# Editing an antibody Fv against a Streptococcus ferus thioesterase superfamily protein

Target, a thioesterase superfamily protein from Streptococcus ferus: MILFSKPFKALPQHSARSQGSGGLDVLATPSLVAFMENVAYDFLEKQLDAGQTSVGVSLDLEHLAPTKIGRTIKVNLLEHSQEGRKNHFSLEAFDGDKRIGKALHTRVCVDHQRFLEQLN

Starting Fv, numbered sequentially along each chain: VH: QVQLVQSGAEVKKPGSSVKVSCKASGGTFSDYLYSWVRQAPGQGLEWMGWIIPDVDATNYAQKFQGRVIITADESSNTAYMELNSLKSEDTAVYYCAKLPLELVEPTGYLEPTEMDIWGQGTMVTVSS VL: DIVLTQTPLSLPVSLGDQASISCRSSQSLDGGKFPRYIHWYLQKPGQSPKLLIYKTSNRYSGVPDRFSGSGSGTDFTLKISRVEAEDLGVYFCSQYEGYRPITFGAGTKLELK

The two are predicted to dock like this:
């Protein structure tokens, strides 16, 4: 069962060449990571109280297939579980009917103001 | 200019299903999110769900989850809404409407914007 | 879900009057990294809703400048500076953020005294 789903456009700035992570004008692995993280972030943010947010801790992506620039990617959130303040996610991404990635992601819920104050 | 033309009025018996069509013309079908909203006689507007045809992604209002199926056919530029297990309280005008997907330049994210163009509505009457 | 409460539910006016319609959200729309907006629609009898104001304060194409929208946080307002006969009908506020559910206020009927 899909818990949440969002589309993302692969723009020229998302290419491996533009990101500096490869030599080809195809969707870069780090760009796909950003799309997948956004889905988890967006899903969790709507469940949190005012003054709370989440921060990413890890994202393990298997980038299974290339995608041309100009394509629209669908990212699906498949699973969400909580362990205290940690939140665990399972995600997958598609270019048309082709699965191009799968990922495990962890986020931690934090108090917005307190987190920023600790950086000082 | 995108226009949305819906299928004609329907009279249905309780327990049956209805499938309403919404044909888009005058634009690129896959550049939009298509939303379904209903209005019972003398009542307000009630969102049912939407579809993004480009990626075949859907979202349904919890009230209708399990009874509504929203689909799209890109070859005919048509969105569909099917409502199952009809009851008398499902008597309403059913509207389709579109929301443009705007590109957020720095990030490449697509964001739905205003729900600007609505179809003419389809009256569905459920009576025994 | 965000609940939108419109007041008044009925607003009797004379032509030429100013009119003011309130939409209050159950949560602040200013918060977070995802700005949320109020949109306003007019539904005339026998017609589909028509977009008037989008993203709280922007008039949609073809909408007269006597319509204005404002607000922030939980409180949003639609104003009509001089009501004309063509403005009569039911006004709905609506909100949605990204790909989340859309909600509507219950409506405000603008009608002649």
């Amino acid at each position: 069962m899909i818990l949440f789903s969002k589309p993302f456009k692969a723009l020229p700035q998302h290419s491996a060449r533009s990101q500096g992570s490869g030599g080809l004008d195809v969707l870069a692995t780090p760009s796909l990571v950003a799309f997948m993280e956004n889905v988890a972030y967006d899903f969790l943010e709507k469940q949190l109280d005012a003054g709370q947010t989440s921060v990413g801790v890890s994202l393990d992506l298997e980038h299974l297939a290339p995608t041309k620039i100009g394509r629209t990617i669908k990212v699906n959130l498949l699973e969400h579980s909580q362990e205290g303040r940690k939140n665990h996610f399972s995600l997958e991404a598609f270019d048309g009917d082709k699965r191009i990635g799968k990922a495990l992601h962890t986020r931690v819920c934090v108090d917005h103001q307190r987190f920023l104050e600790q950086l000082n | 200019q995108v226009q949305l033309v819906q299928s004609g009025a329907e009279v249905k018996k309780p327990g049956s299903s209805v499938k309403v069509s919404c044909k888009a013309s005058g634009g690129t079908f896959s550049d939009y999110l298509y939303s379904w909203v209903r209005q019972a006689p003398g009542q307000g507007l009630e969102w049912m769900g939407w579809i993004i045809p480009d990626v075949d992604a859907t979202n349904y209002a919890q009230k209708f989850q399990g009874r509504v199926i929203i689909t799209a056919d890109e070859s005919s530029n048509t969105a569909y809404m099917e409502l199952n297990s009809l009851k008398s309280e499902d008597t309403a005008v059913y509207y389709c409407a579109k929301l443009p997907l705007e590109l957020v330049e720095p990030t490449g994210y697509l964001e739905p914007t205003e729900m600007d163009i609505w179809g003419q509505g389809t009256m569905v009457t459920v009576s025994s | 879900d965000i609940v939108l409460t419109q007041t008044p539910l009925s607003l009797p006016v004379s032509l030429g009057d100013q009119a003011s319609i309130s939409c209050r959200s159950s949560q602040s729309l200013d918060g977070g990294k995802f700005p949320r907006y109020i949109h306003w629609y007019l539904q005339k009898p026998g017609q589909s809703p028509k977009l008037l104001i989008y993203k709280t304060s922007n008039r949609y194409s073809g909408v007269p400048d006597r319509f204005s929208g404002s607000g922030s946080g939980t409180d949003f307002t639609l104003k009509i500076s001089r009501v004309e006969a063509e403005d009569l009908g039911v006004y709905f506020c609506s909100q949605y953020e990204g790909y989340r559910p859309i909600t509507f206020g219950a409506g405000t009927k603008l009608e002649l005294k």

Nothing here is measured; every structure and every effect on binding is a computed prediction.

## Round 1: heavy G108→R, light F34→D, light R100→N

Heavy G108→R with light F34→D and R100→N comes out a heavy loser for predicted binding. Originally, heavy G108 in CDR-H3 hydrogen-bonds backbone to backbone with target K9, light F34 lies against target Y41 and E45, and light R100 forms a salt bridge with target D42. The variant has no reliable placement. Aspartate may be unwelcome beside the target's acidic residues, but no edit is isolated. The starting design remains the current lead.

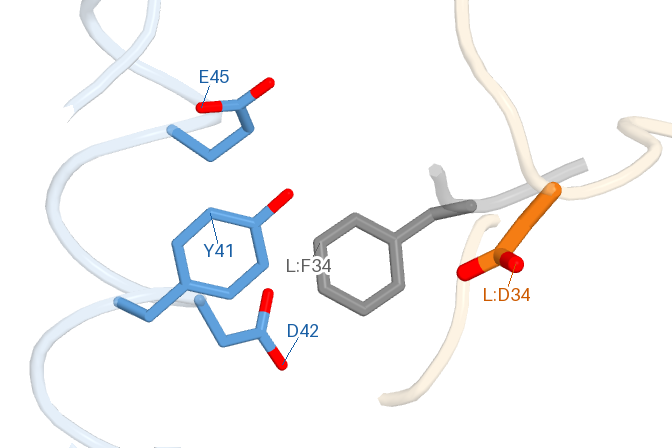
Light F34→D overlaid on the earlier pose near target Y41, D42 and E45, with the old side chain gray, the new one orange and target residues blue. In every panel, a dashed line is a polar contact in that particular model; the text follows the consensus of the predictions, so the two can differ.

## Round 2: heavy D54→H, heavy L110→V, light Y99→S

Heavy D54→H and L110→V with light Y99→S are predicted to hurt binding badly. In the current lead, heavy D54 hydrogen-bonds to target T72, heavy L110 rests on target P7, and light Y99 covers target F4, K6 and P7. The new complex cannot be modelled confidently. Valine and serine both offer less surface, which may leave this target strand poorly covered.

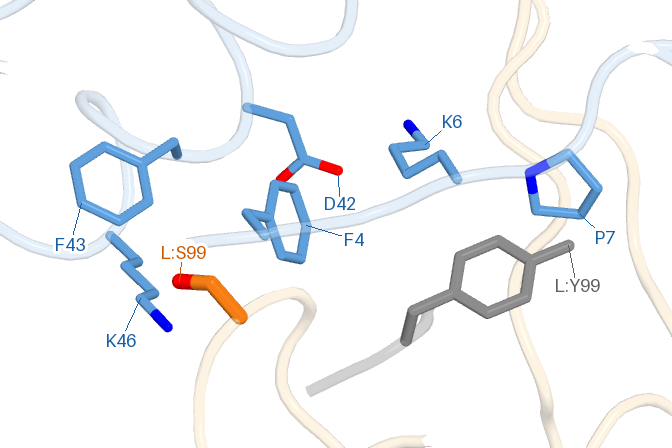
Light Y99→S overlaid on the earlier pose near target F4, K6 and P7.

## Round 3: heavy Y109→D, heavy L110→R, light G32→E

For heavy Y109→D and L110→R with light G32→E, the computed call is strongly unfavorable. Heavy Y109 ordinarily meets target F8 and N38, and heavy L110 meets target P7, while light G32 has no lasting partner. No dependable pose emerges, plausibly because charged groups are costly to bury against phenylalanine and proline.

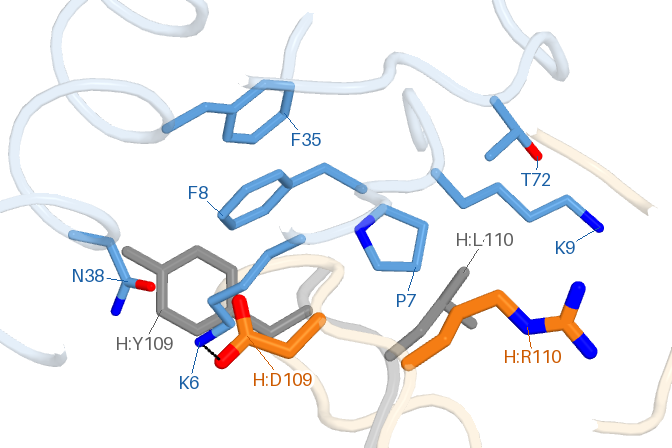
Heavy Y109→D and L110→R near target P7, F8 and N38.

## Round 4: heavy V55→I, heavy D56→G, heavy G108→N

Heavy V55→I, D56→G and G108→N are expected to be highly detrimental to binding relative to the current lead. Heavy V55 in CDR-H2 sits against target T72 and K74 and makes a backbone hydrogen bond to the latter, which heavy D56 only grazes. With this loop and the K9-binding glycine changed together, the pose becomes uncertain and the blame cannot be divided.

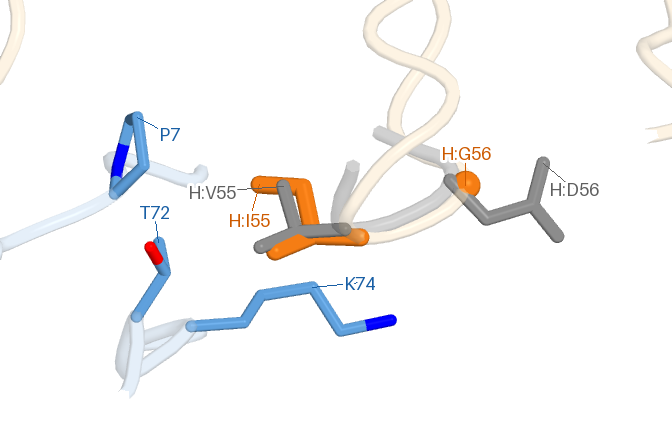
Heavy V55→I and D56→G near target P7, T72 and K74.

## Round 5: heavy G108→R

Heavy G108→R alone is a severe loser for predicted binding. The glycine pairs its backbone with target K9, whereas the arginine variant finds no convincing pose. A long, positive side chain may fit poorly so near a target lysine. This edit could account for round 1 by itself, so that round says little about its light-chain edits.

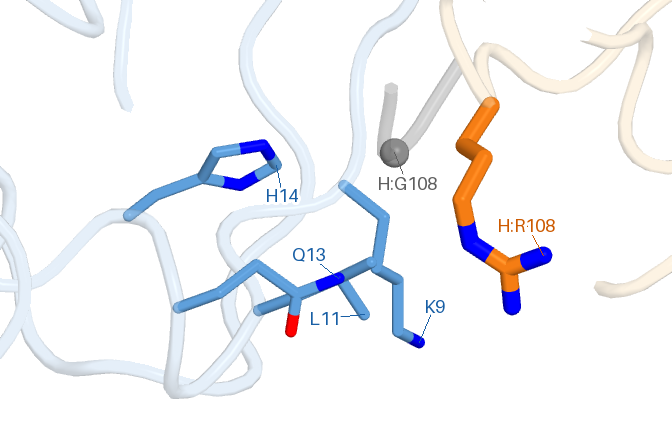
Heavy G108→R overlaid on the earlier pose near target K9, L11, Q13 and H14.

## Round 6: heavy V55→T, light F34→V, light Y99→K

Heavy V55→T with light F34→V and Y99→K hurts modelled binding greatly. The edits make the contact with target T72 and K74 more polar, remove the ring facing target Y41, and exchange the ring beside target K6 for a like charge. Any of these might explain why the binder is no longer placed with confidence.

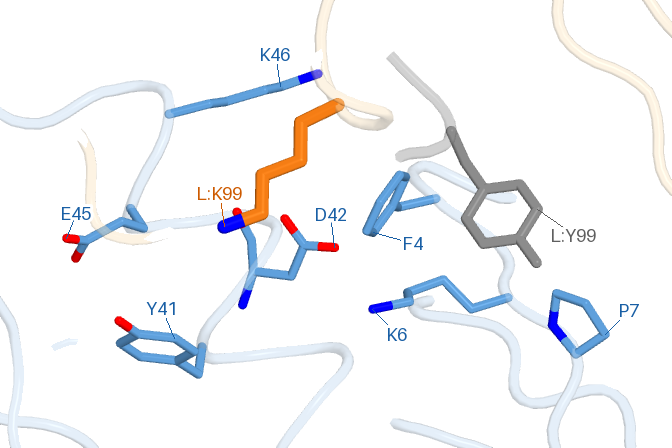
Light Y99→K overlaid on the earlier pose near target F4, K6, P7 and K46.

## Round 7: light Y99→Q

The predicted effect of light Y99→Q on binding is unfavorable. Tyrosine in CDR-L3 spans target F4, K6 and P7, but glutamine merely brushes target K46. Heavy Y109 and L110 gain contacts along the strand, while heavy L103 leaves target K9, heavy Y109 leaves target N38, and light R100 loses its salt bridge. The broad ring seems to cover this patch better than a flexible amide does.

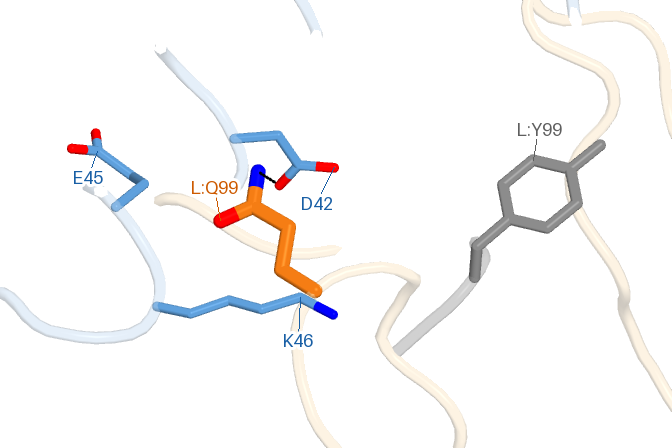
Light Y99→Q near target D42, E45 and K46, with the old binder overlaid on the new pose.

## Round 8: heavy T107→V, heavy G108→W, light R100→D

Heavy T107→V and G108→W with light R100→D are likely detrimental to predicted binding. Heavy V107 trades a backbone hydrogen bond to target H14 for contact with target F8, F35 and N38. Heavy W108 keeps the bond to target K9 and reaches target L11 and H14, so bulk can fit here. Light D100, however, gives up the salt bridge and brings a negative charge toward target D42, which may outweigh the added packing.

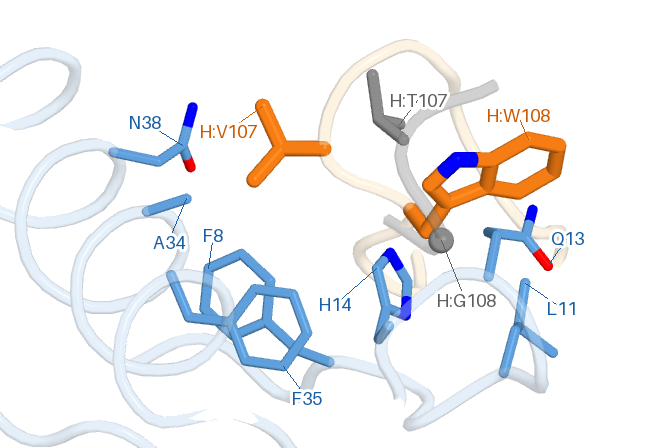
Heavy G108→W and T107→V near target F8, L11, H14, F35 and N38.

## Round 9: heavy V55→D

Heavy V55→D ranks as a major loser for computed binding. Valine nestles against target T72 and K74; with aspartate, no trustworthy pose remains. A nearby lysine does not guarantee a useful salt bridge. The site probably prefers a nonpolar group against the lysine's carbon chain, and the edit also creates a run of aspartates at heavy 54 to 56.

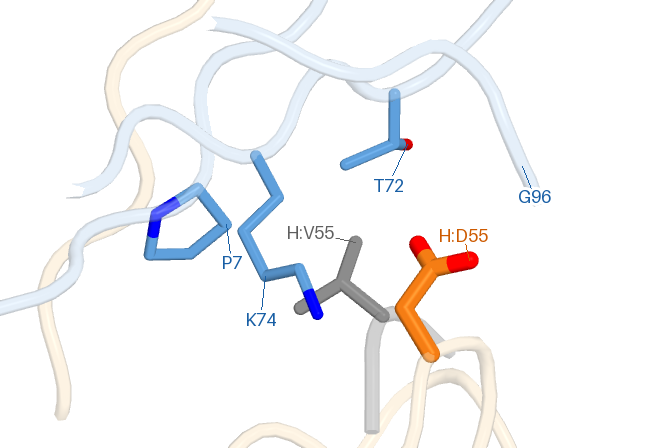
Heavy V55→D overlaid on the earlier pose near target P7, T72 and K74.

## Round 10: heavy P106→I

Heavy P106→I is predicted to hurt binding. The proline only skims target Q13, and isoleucine makes no persistent contact. The losses lie nearby: heavy L103 and G108 disengage from target K9, and heavy L110 from target P7. Proline restricts its backbone, so it may hold CDR-H3 in a shape that suits the target strand.

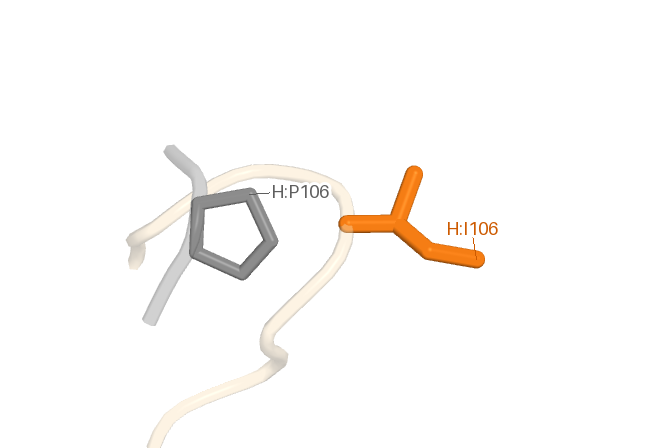
Heavy P106→I, with the old binder overlaid on the new pose and no target residue close enough to draw.

## Round 11: heavy D56→N, heavy A57→L, light R100→Q

For heavy D56→N and A57→L with light R100→Q, the computed call is favorable. Heavy L57 settles against target S5 and K74, which alanine scarcely reaches, while heavy N56 still only grazes target K74. Light Q100 gives up arginine's bonds to target D42 and lightly touches target F4 and K46.

Elsewhere, heavy Y109 gains target K6 and heavy L110 pairs its backbone with target P7, as heavy I52, heavy Y109 and light F34 lose target P7, N38 and Y41, respectively. Those same shifts occur in round 8, so they alone cannot explain the gain. Leucine's longer reach is a plausible but unisolated cause. All three edits enter the current lead.

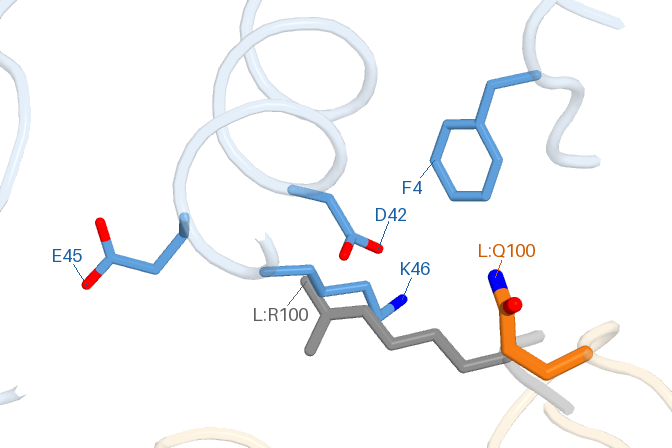
Light R100→Q near target F4, D42, E45 and K46.

## Round 12: heavy L33→A

Heavy L33→A is expected to benefit binding relative to the current lead. Neither residue at this CDR-H1 position holds a contact with the target. Heavy L57 shifts from target K74 to P7, however, and light Y99 picks up target F4 and K6. The smaller side chain may let neighboring loops settle differently. The edit is carried forward.

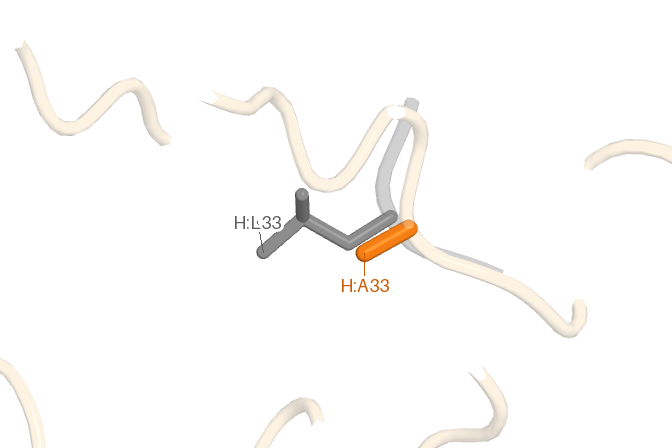
Heavy L33→A, with no target residue close enough to draw.

## Round 13: heavy I52→V, heavy P100→N, light Y96→F

Heavy I52→V and P100→N with light Y96→F make a winner for predicted binding. Heavy I52 has only a marginal contact with target P7, and none of the new residues engages the target steadily. Heavy N56 gains a backbone hydrogen bond to target K74 and heavy L57 adds target K6 and K74, although light Y99 lets go of target F4 and K6. The benefit appears indirect, perhaps through better seating of CDR-H2. The current lead takes all three edits.

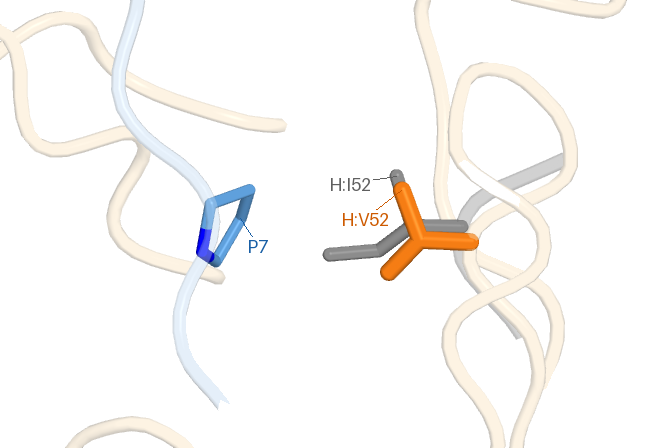
Heavy I52→V near target P7.

## Round 14: heavy D54→P, heavy G108→S, light K33→S

Heavy D54→P and G108→S with light K33→S are computed to hurt binding sharply. Heavy S108 keeps the bond to target K9 and adds contact with target L11, and light S33 swaps a hydrogen bond to target Y41 for one to E45. Heavy P54 loses the hydrogen bond to target T72, and heavy N56 loses its own to target K74. Proline may distort CDR-H2, though heavy E105 also leaves target L11 and light F34 leaves target Y41.

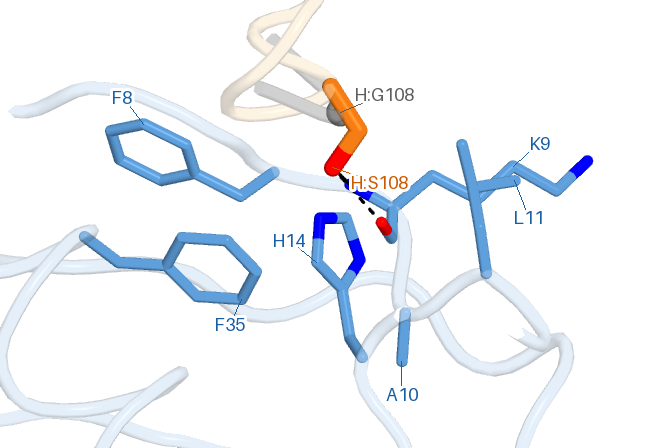
Heavy G108→S near target F8, K9, L11 and H14.

## Round 15: heavy E105→D, heavy G108→D, light F34→L

The prediction for heavy E105→D and G108→D with light F34→L is very unfavorable. Heavy D108 retains the bond to target K9 and adds one to target H14, which heavy P106 releases. The shorter heavy D105 no longer reaches target L11. Light L34 loses the phenylalanine's whole footprint on target Y41, D42, E45 and K46, suggesting that hydrophobicity alone is insufficient on this helix.

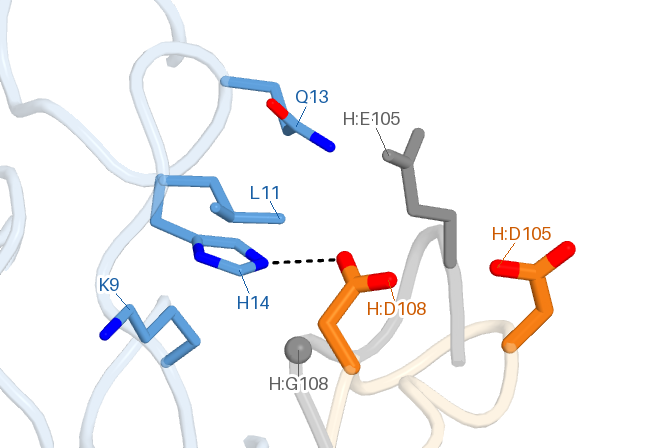
Heavy G108→D and E105→D near target K9, L11, Q13 and H14.

## Round 16: heavy Y109→N, heavy L110→R, light F34→W

Heavy Y109→N and L110→R with light F34→W are likely very detrimental to modelled binding. Heavy N109 keeps target F8 but loses K6, while heavy R110 preserves the backbone bond to target P7. Light W34 retains only a glancing contact with target K46, so a larger ring need not cover more helix. Light Y99 regains target F4 and K6, evidently without making up the loss.

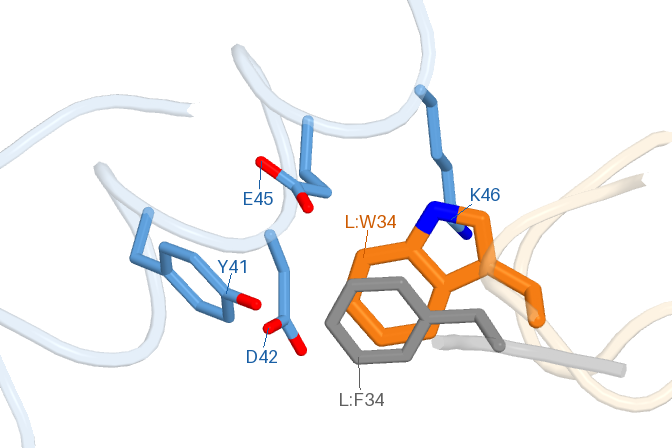
Light F34→W near target Y41, D42, E45 and K46.

## Round 17: heavy E105→Q, heavy Y109→P, light R36→T

Heavy E105→Q and Y109→P with light R36→T lose by a wide margin in predicted binding. Heavy Q105 trades contact with target L11 for a hydrogen bond to target Q13, heavy P109 keeps target F8 but loses K6, and light T36 drops a faint contact with target K46. Heavy N56 and light F34 also release target K74 and Y41. These scattered losses may outweigh relief of a like-charge approach between light E97 and target D42.

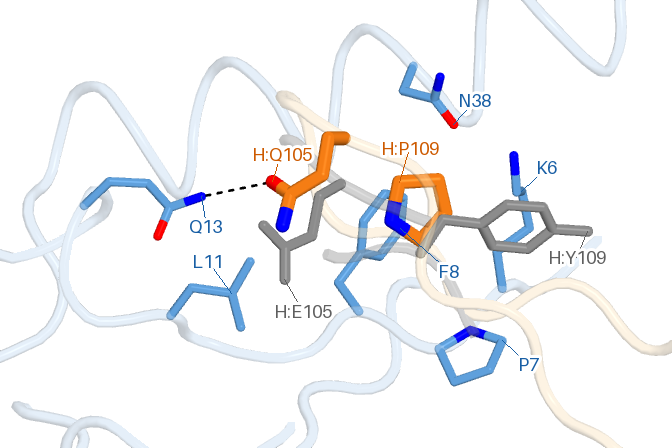
Heavy Y109→P and E105→Q near target K6, F8, L11 and Q13.

## What this target wants from a binder

The best design comes from round 13 and carries heavy L33→A, I52→V, D56→N, A57→L and P100→N with light Y96→F and R100→Q. Its predicted binding is far better than that of the start, and its interface is modelled with confidence.

Final design: VH: QVQLVQSGAEVKKPGSSVKVSCKASGGTFSDYAYSWVRQAPGQGLEWMGWIVPDVNLTNYAQKFQGRVIITADESSNTAYMELNSLKSEDTAVYYCAKLNLELVEPTGYLEPTEMDIWGQGTMVTVSS VL: DIVLTQTPLSLPVSLGDQASISCRSSQSLDGGKFPRYIHWYLQKPGQSPKLLIYKTSNRYSGVPDRFSGSGSGTDFTLKISRVEAEDLGVYFCSQFEGYQPITFGAGTKLELK

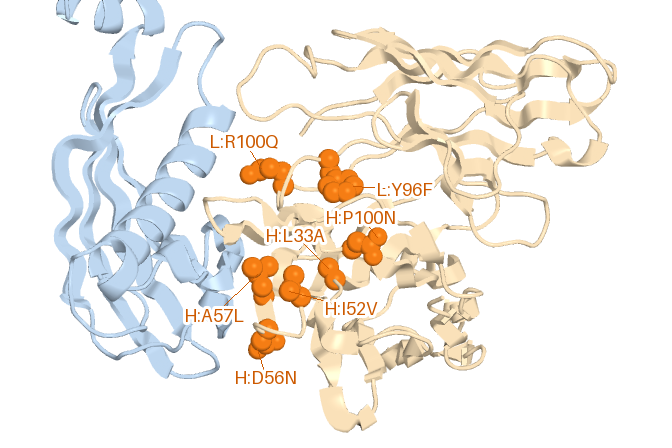
The final complex, with the target pale blue, the binder pale orange and side chains that differ from the start as orange spheres.

The predictions favor a CDR-H3 whose backbone pairs with target P7 and K9 through heavy L110 and G108. They favor glycine at heavy 108, proline at heavy 106 and tyrosine at heavy 109 against target K6 and F8, with heavy L103 and E105 reaching target L11. In CDR-H2, the preferred arrangement has heavy D54 and N56 hydrogen-bonding to target T72 and K74, and nonpolar heavy V55 and L57 covering the strands. On the light chain, it has F34 on the helix around target Y41, K33 hydrogen-bonding to that tyrosine, and Y99 on target P7. Neutral glutamine serves at light 100, and smaller residues away from the contact surface, notably alanine at heavy 33, can help.

The clearest edits to avoid, each predicted harmful alone, are heavy G108→R, V55→D and P106→I and light Y99→Q. Every variant replacing heavy Y109 or light F34 also fares worse, though always alongside other edits. Overall, the predictions favor keeping the backbone pairing and aromatic contacts intact while adjusting the residues around them.